The target is UPF0125 protein NCTC11647_00437 from Vibrionaceae.

Target sequence: MASEERLIHVEVVYALPQEQKVLKLAVQPNTPVQEIIEQSGILTQYPDIDLKKNKVGVYSRNVRLDSTVYDGDRIEIYRPITADPREIRRKRLEQAKA

Starting minibinder: SRRERKRFAARLARAFARRGIKARASWADSDNPDVPPAILEIEGRLYPAQIVWDEDRGTYLLDVEGNDALARYIDRLMR

Computed backbone of the complex, before any changes:
Amino acid sequence: MASEERLIHVEVVYALPQEQKVLKLAVQPNTPVQEIIEQSGILTQYPDIDLKKNKVGVYSRNVRLDSTVYDGDRIEIYRPITADPREIRRKRLEQAKA
Amino acid sequence: SRRERKRFAARLARAFARRGIKARASWADSDNPDVPPAILEIEGRLYPAQIVWDEDRGTYLLDVEGNDALARYIDRLMR
């Protein structure tokens, strides 16, 4: 008989300052994260995403591209850090005094 | 630390919840653990962000990329 596995429903998300993409798809439970991202079509829509450079995680934790996920999980593709932390803190402190 | 970041995320969610707003922050590990890249979700909308350690306050700040007003609002909520 077929295994008891059923398709799981997951999301792949990518947020930009002015827009976001949330893609939903069904995959087999043992589908690696990299394959899920590829099947979602998000790499075609955002060709600047490079899985060797962009960090990938599932809610508050990093995951490896060869990992698997659970039903209802959201795979998050993060933008690289570009802002200087010292500048962020200085700006926020100045704004708080105003 | 990862534990402190979890506490910060819980505080953020509670601050929004007191206003009746569903929100959460998620992040990835980075080479600089004081500034992990993050995503802020508010009522289903996603914002690119990063978590910044503030030594003077002994807590984290959430910077929202391209949205200084939202970042300032979050600071007030978290006070």

All structures and effects on binding described here are computer predictions, not measurements.

## Mutant 1

Replacing R24->E, A25->I and D63->Q in the starting binder, the first template, is expected to reduce affinity greatly. In the template, R24 lies against target Y59 and pairs with E76, while D63 touches target I88 and pairs with R92. A25 only grazes target S60. Reversing one charge and removing another may cost both salt bridges, but the mutant has no reliable modelled pose to confirm this.

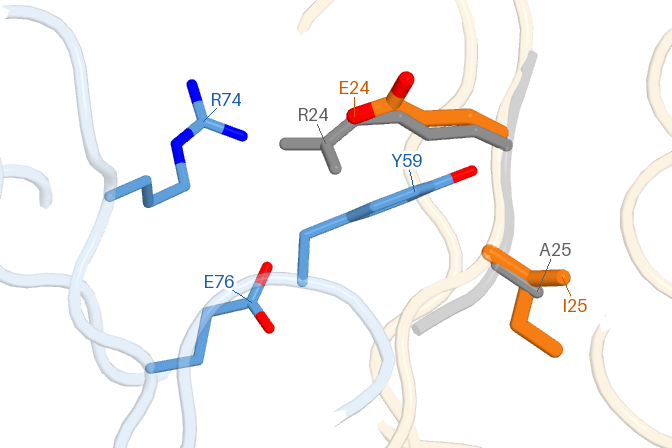
R24->E and A25->I laid onto the template's pose near target Y59, R74 and E76, with old side chains gray, new ones orange and target residues blue. Throughout, dashed lines are the polar contacts of just the one model drawn; the discussion ignores those that don't recur across predictions.

## Mutant 2

The loop replacement E55->P is expected to enhance affinity. Glutamate has no lasting contact here, whereas proline rests against target R89 and may also stiffen the loop. Binder L61 reaches R89 too, and binder S26 gains a hydrogen bond to target Y78, although R24 leaves target Y59. This mutant becomes the template.

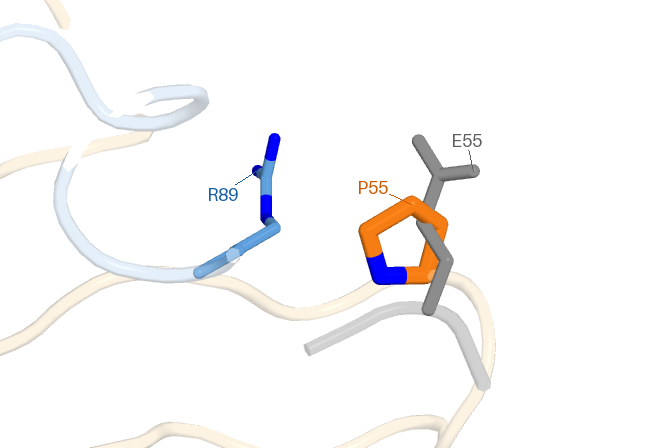
E55->P beside target R89.

## Mutant 3

With D54->Y, a large drop in affinity is expected. Binder D54, on the third strand, lies against target R89, where its negative charge suits the arginine. Tyrosine is neutral and much bulkier. Either difference could matter, since the mutant cannot be placed on the target with confidence. D54 stays.

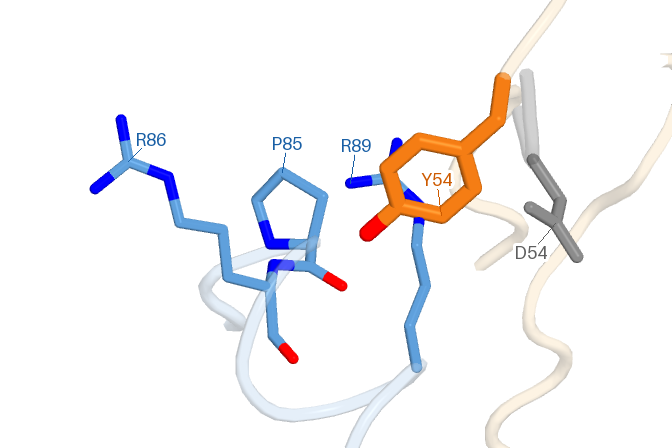
D54->Y laid onto the template's pose near target P85, R86 and R89.

## Mutant 4

Together, S26->M, P37->Y and V52->M are expected to reduce affinity. On the binder's first strand, S26 hydrogen bonds to target E76 and Y78, whereas methionine merely touches E76. Y37 extends the proline's contact with target Y78 and I81 to K55, R79 and P80, and M52 adds target R89 to the valine's P85 and I88.

The wider contact may not repay the lost polar pairings, which include the salt bridge from binder R24 to target E76. The template is unchanged.

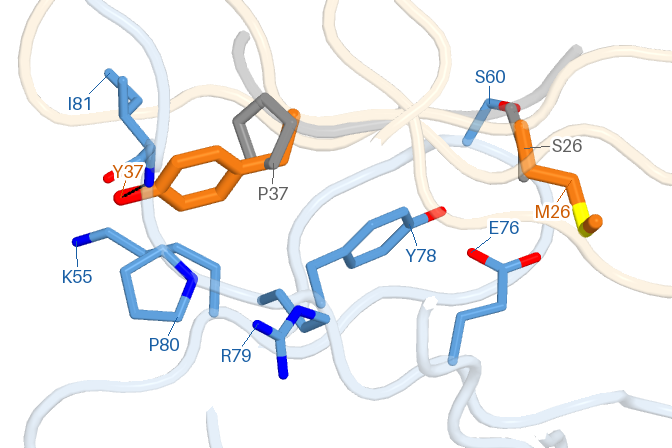
P37->Y and S26->M among target K55, S60, E76, Y78, R79, P80 and I81.

## Mutant 5

Lower affinity is expected from P37->A, V52->F and A71->L. Binder A37 keeps target Y78 but loses I81. F52 meets target R89 in place of P85 and I88, and L71, in the second helix, makes fuller contact with target R92. Giving up nonpolar partners at 37 and 52 is a plausible cause, though neither is tested alone. None of these replacements is kept.

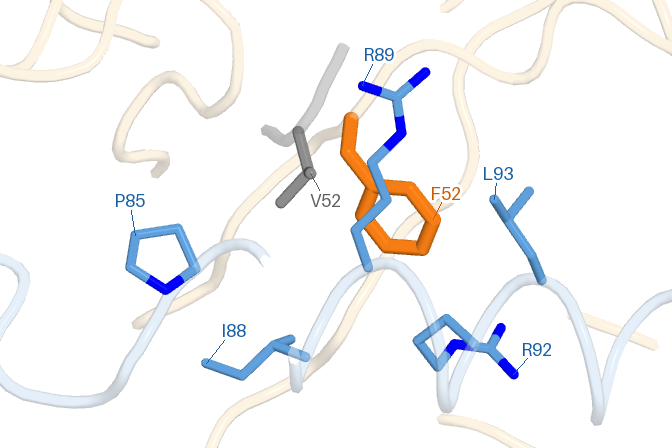
V52->F near target P85, I88, R89, R92 and L93.

## Mutant 6

The combination P36->F, L62->I and D68->E is expected to enhance affinity. The contacts at these positions hardly explain it: binder residue 36 still only brushes target I81, the backbone of 62 still hydrogen bonds to target R92, and 68 still pairs with target K91.

Elsewhere, binder R2 gains a hydrogen bond to the backbone of target S60 and binder D34 meets target P85, while L61 leaves target R89. Small shifts in fit may be responsible. All three replacements enter the template.

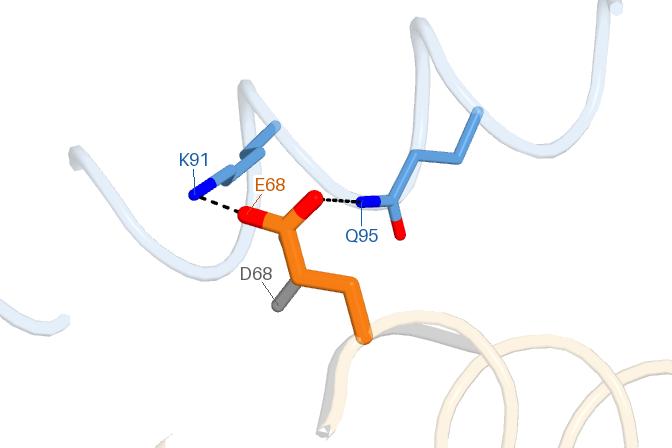
D68->E with target K91 and Q95.

## Mutant 7

R79->Y at the binder's C-terminus is expected to leave affinity about the same. The arginine barely reaches target A96 and the tyrosine has no persistent partner, so this end of the chain seems to contribute little. The template keeps its arginine.

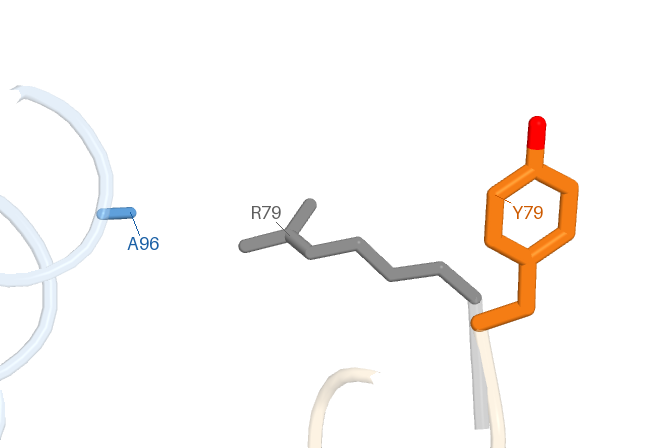
R79->Y near target A96.

## Mutant 8

Affinity is expected to fall with I62->D, E65->T and D75->G. Binder D62 loses the backbone hydrogen bond to target R92, and G75 loses the aspartate's contact with that same arginine. In the loop, T65 still touches target P17 but has no charge to maintain the salt bridge with target R79.

Binder Q50 gains a hydrogen bond to target T82, but the looser hold on both arginines probably outweighs it. The mutant is set aside.

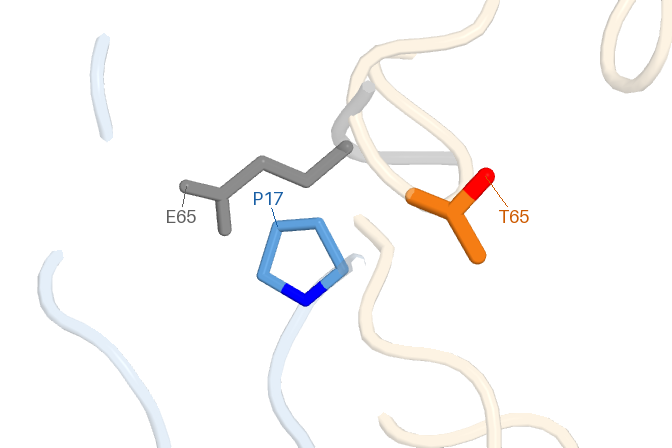
E65->T beside target P17, with the old binder laid onto the new pose.

## Mutant 9

Little change in affinity is expected from R72->K. In the binder's second helix, either side chain lies against target Q95, which suggests that the two long, positive residues serve equally well. R72 is retained.

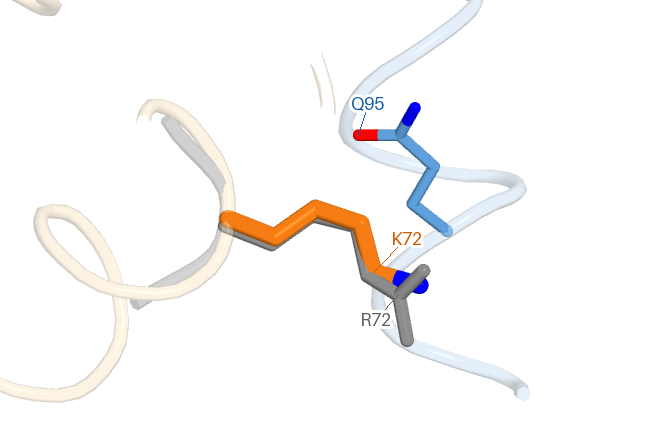
R72->K beside target Q95.

## Mutant 10

R24->K, A25->Q and E65->N are expected to reduce affinity sharply. In the template, R24 sits near the like-charged target R74, A25 skims target S60, and E65 touches target P17 and pairs with R79. Lysine preserves the charge at 24, but asparagine cannot form the salt bridge at 65.

No dependable pose emerges, so the cause is uncertain. As in mutant 1, position 25 gains bulk, which the first strand may not accommodate. The template stands.

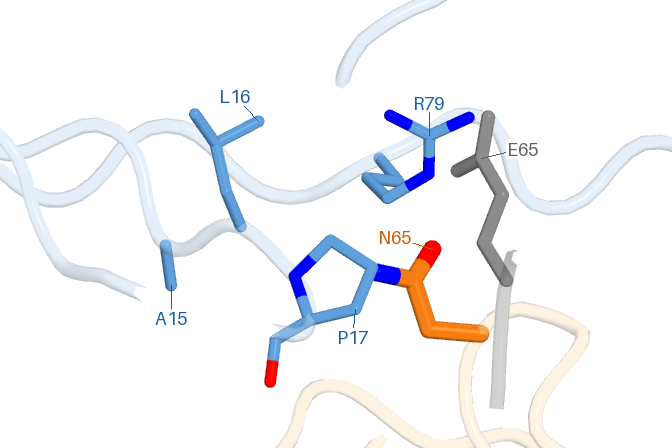
E65->N near target A15, L16, P17 and R79.

## Mutant 11

The replacement R45->I is expected to be roughly neutral for affinity. Both side chains on the binder's third strand only graze target Q20, so the charge here appears dispensable. Binder S26 loses contact with target S60 at no evident cost. The replacement is not adopted.

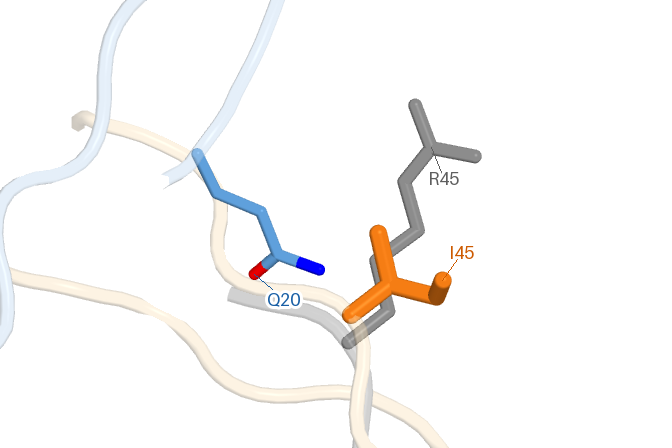
R45->I near target Q20.

## Mutant 12

With A28->S, P37->L and E68->K, expected affinity holds about steady. Binder S28 keeps target Y78 and trades contact with K55 for a hydrogen bond to N62. L37 keeps target Y78 and I81 and adds K55. At 68, a salt bridge to target K91 turns into a meeting of like charges.

New salt bridges, from binder D31 to target K55 and binder D34 to target R89, may offset this and the loss of the S26 hydrogen bond to target Y78. The template stays as it is.

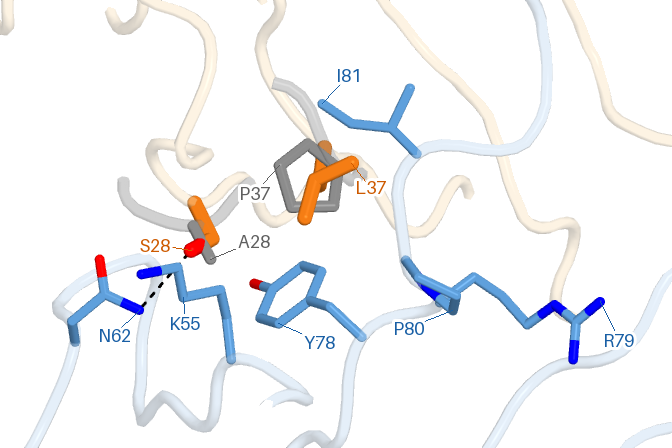
P37->L and A28->S among target K55, N62, Y78, R79, P80 and I81.

## Mutant 13

G44->D is expected to make no real difference to affinity. The binder's loop glycine scarcely touches target Q20, while the aspartate mutant forms a backbone hydrogen bond to it. That bond apparently adds little, and G44 remains.

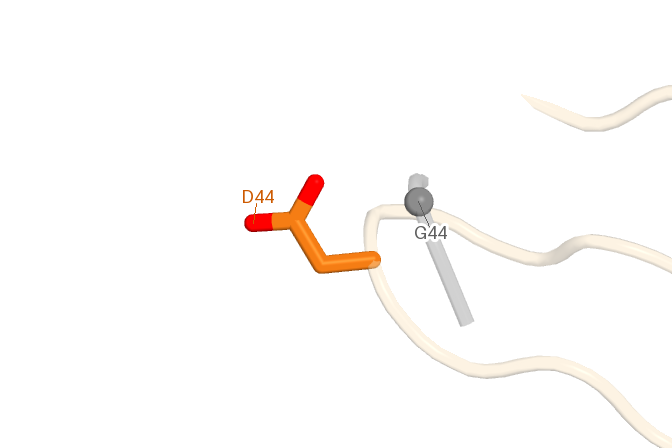
G44->D, with no target residue close enough to be drawn.

## Mutant 14

Enhanced affinity is expected from the loop replacements A28->L and D31->E. Binder A28 touches only target K55 and Y78. Leucine keeps these and also reaches V56, G57, S60, R61 and N62, filling space that a methyl group cannot. Binder S26 gives up its hydrogen bond to target E76.

Residue 31 has no stable target contact in either form, so the leucine is the likelier cause, although it is not tested alone. Both replacements join the template.

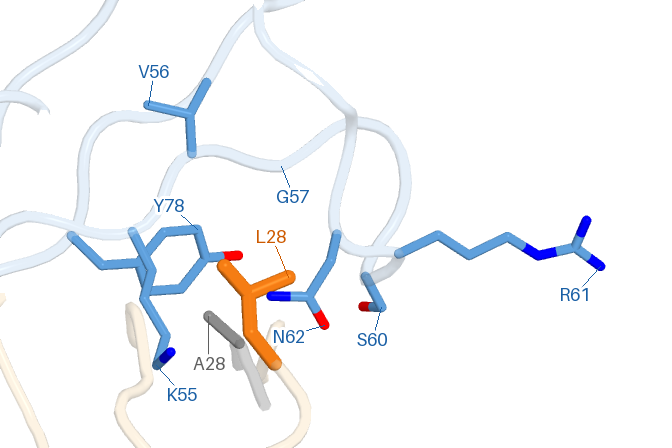
A28->L among target K55, V56, G57, S60, R61, N62 and Y78.

## Mutant 15

L28->T, V35->L and P37->A are expected to reduce affinity. Binder T28 retains target K55 and Y78 and hydrogen bonds to N62, but no longer reaches V56, G57, S60 or R61. L35 still meets target I81, and A37 still meets Y78 and I81.

Binder S26 regains its hydrogen bond to target E76, while R2 loses its bond to target S60. The shrunken contact at 28 is a likely contributor to the decline, and the template is retained.

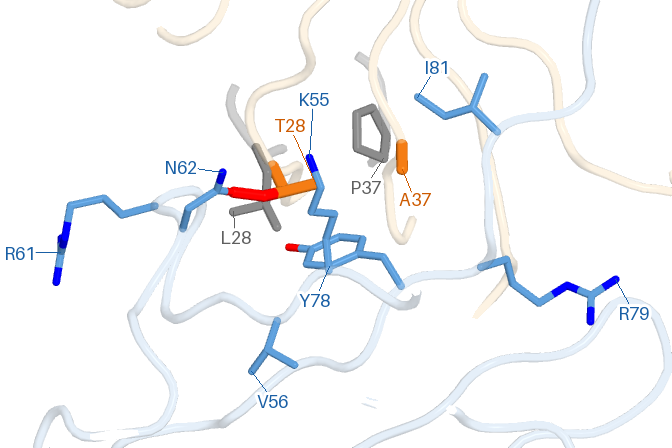
L28->T and P37->A among target K55, V56, R61, N62, Y78, R79 and I81.

## Mutant 16

A steep loss of affinity is expected for A38->W, R45->L and I62->Q. In the template, A38 lightly touches target Y78, R45 skims target Q18 and Q20, and the backbone of I62 hydrogen bonds to target R92.

The mutant's placement is too uncertain to read contacts from. Since position 45 tolerates isoleucine, the bulky tryptophan or the polar glutamine is more suspect, possibly through disturbing the binder's own sheet. Nothing is carried forward.

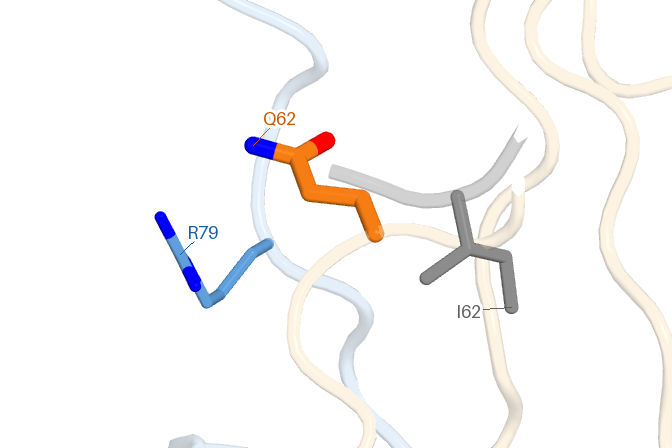
I62->Q near target R79.

## Mutant 17

Combining P48->I, V52->R and P55->W is expected to reduce affinity markedly. Binder I48 keeps the proline's contacts with target A15, L16, P17 and R79. R52, however, loses target P85 and I88, and W55 loses R89. Binder I62 and D63 also let go of target R92 and I88.

The binder thus loses much of its grip on this target helix, perhaps because an added positive charge sits poorly beside its arginines. The template is unchanged.

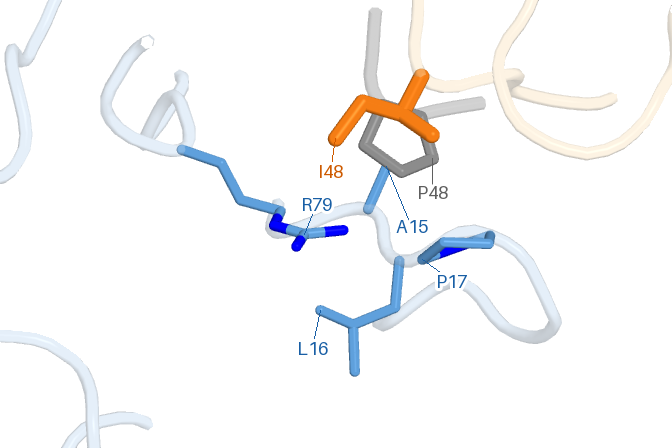
P48->I with target A15, L16, P17 and R79.

## What the predictions favor

Mutant 14 is the best design overall, with a confidently modelled interface and much higher expected affinity than the starting binder. It carries A28->L, D31->E, P36->F, E55->P, L62->I and D68->E.

Final sequence: SRRERKRFAARLARAFARRGIKARASWLDSENPDVFPAILEIEGRLYPAQIVWDPDRGTYLIDVEGNEALARYIDRLMR

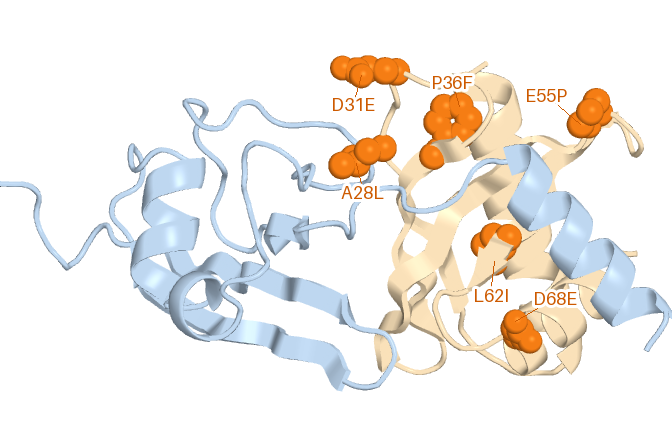
The final complex, with the target pale blue, the binder pale orange and side chains that differ from the start as orange spheres.

The predictions favor nonpolar side chains of fitted size. Binder L28 fills the space between target K55, N62 and Y78, and V35, P37 and I39 cover target Y78 and I81. Binder L46 and P48 lie along target V13 to Q20, while the compact V52 and P55 meet target P85, I88 and R89.

Around these, the target's positive residues favor acidic partners: binder E41 for R74, D54 and D56 for R89, E65 for R79, E68 for K91 and D75 for R92. Binder positions 44, 45, 72 and 79 tolerate the single replacements tried.

The predictions argue against tyrosine at binder position 54. With less certainty, because these come only in combinations, they also disfavor larger residues at 25, 38 and 52, polar ones at 62, shrinking 28 or 37, and removing the charge at 65.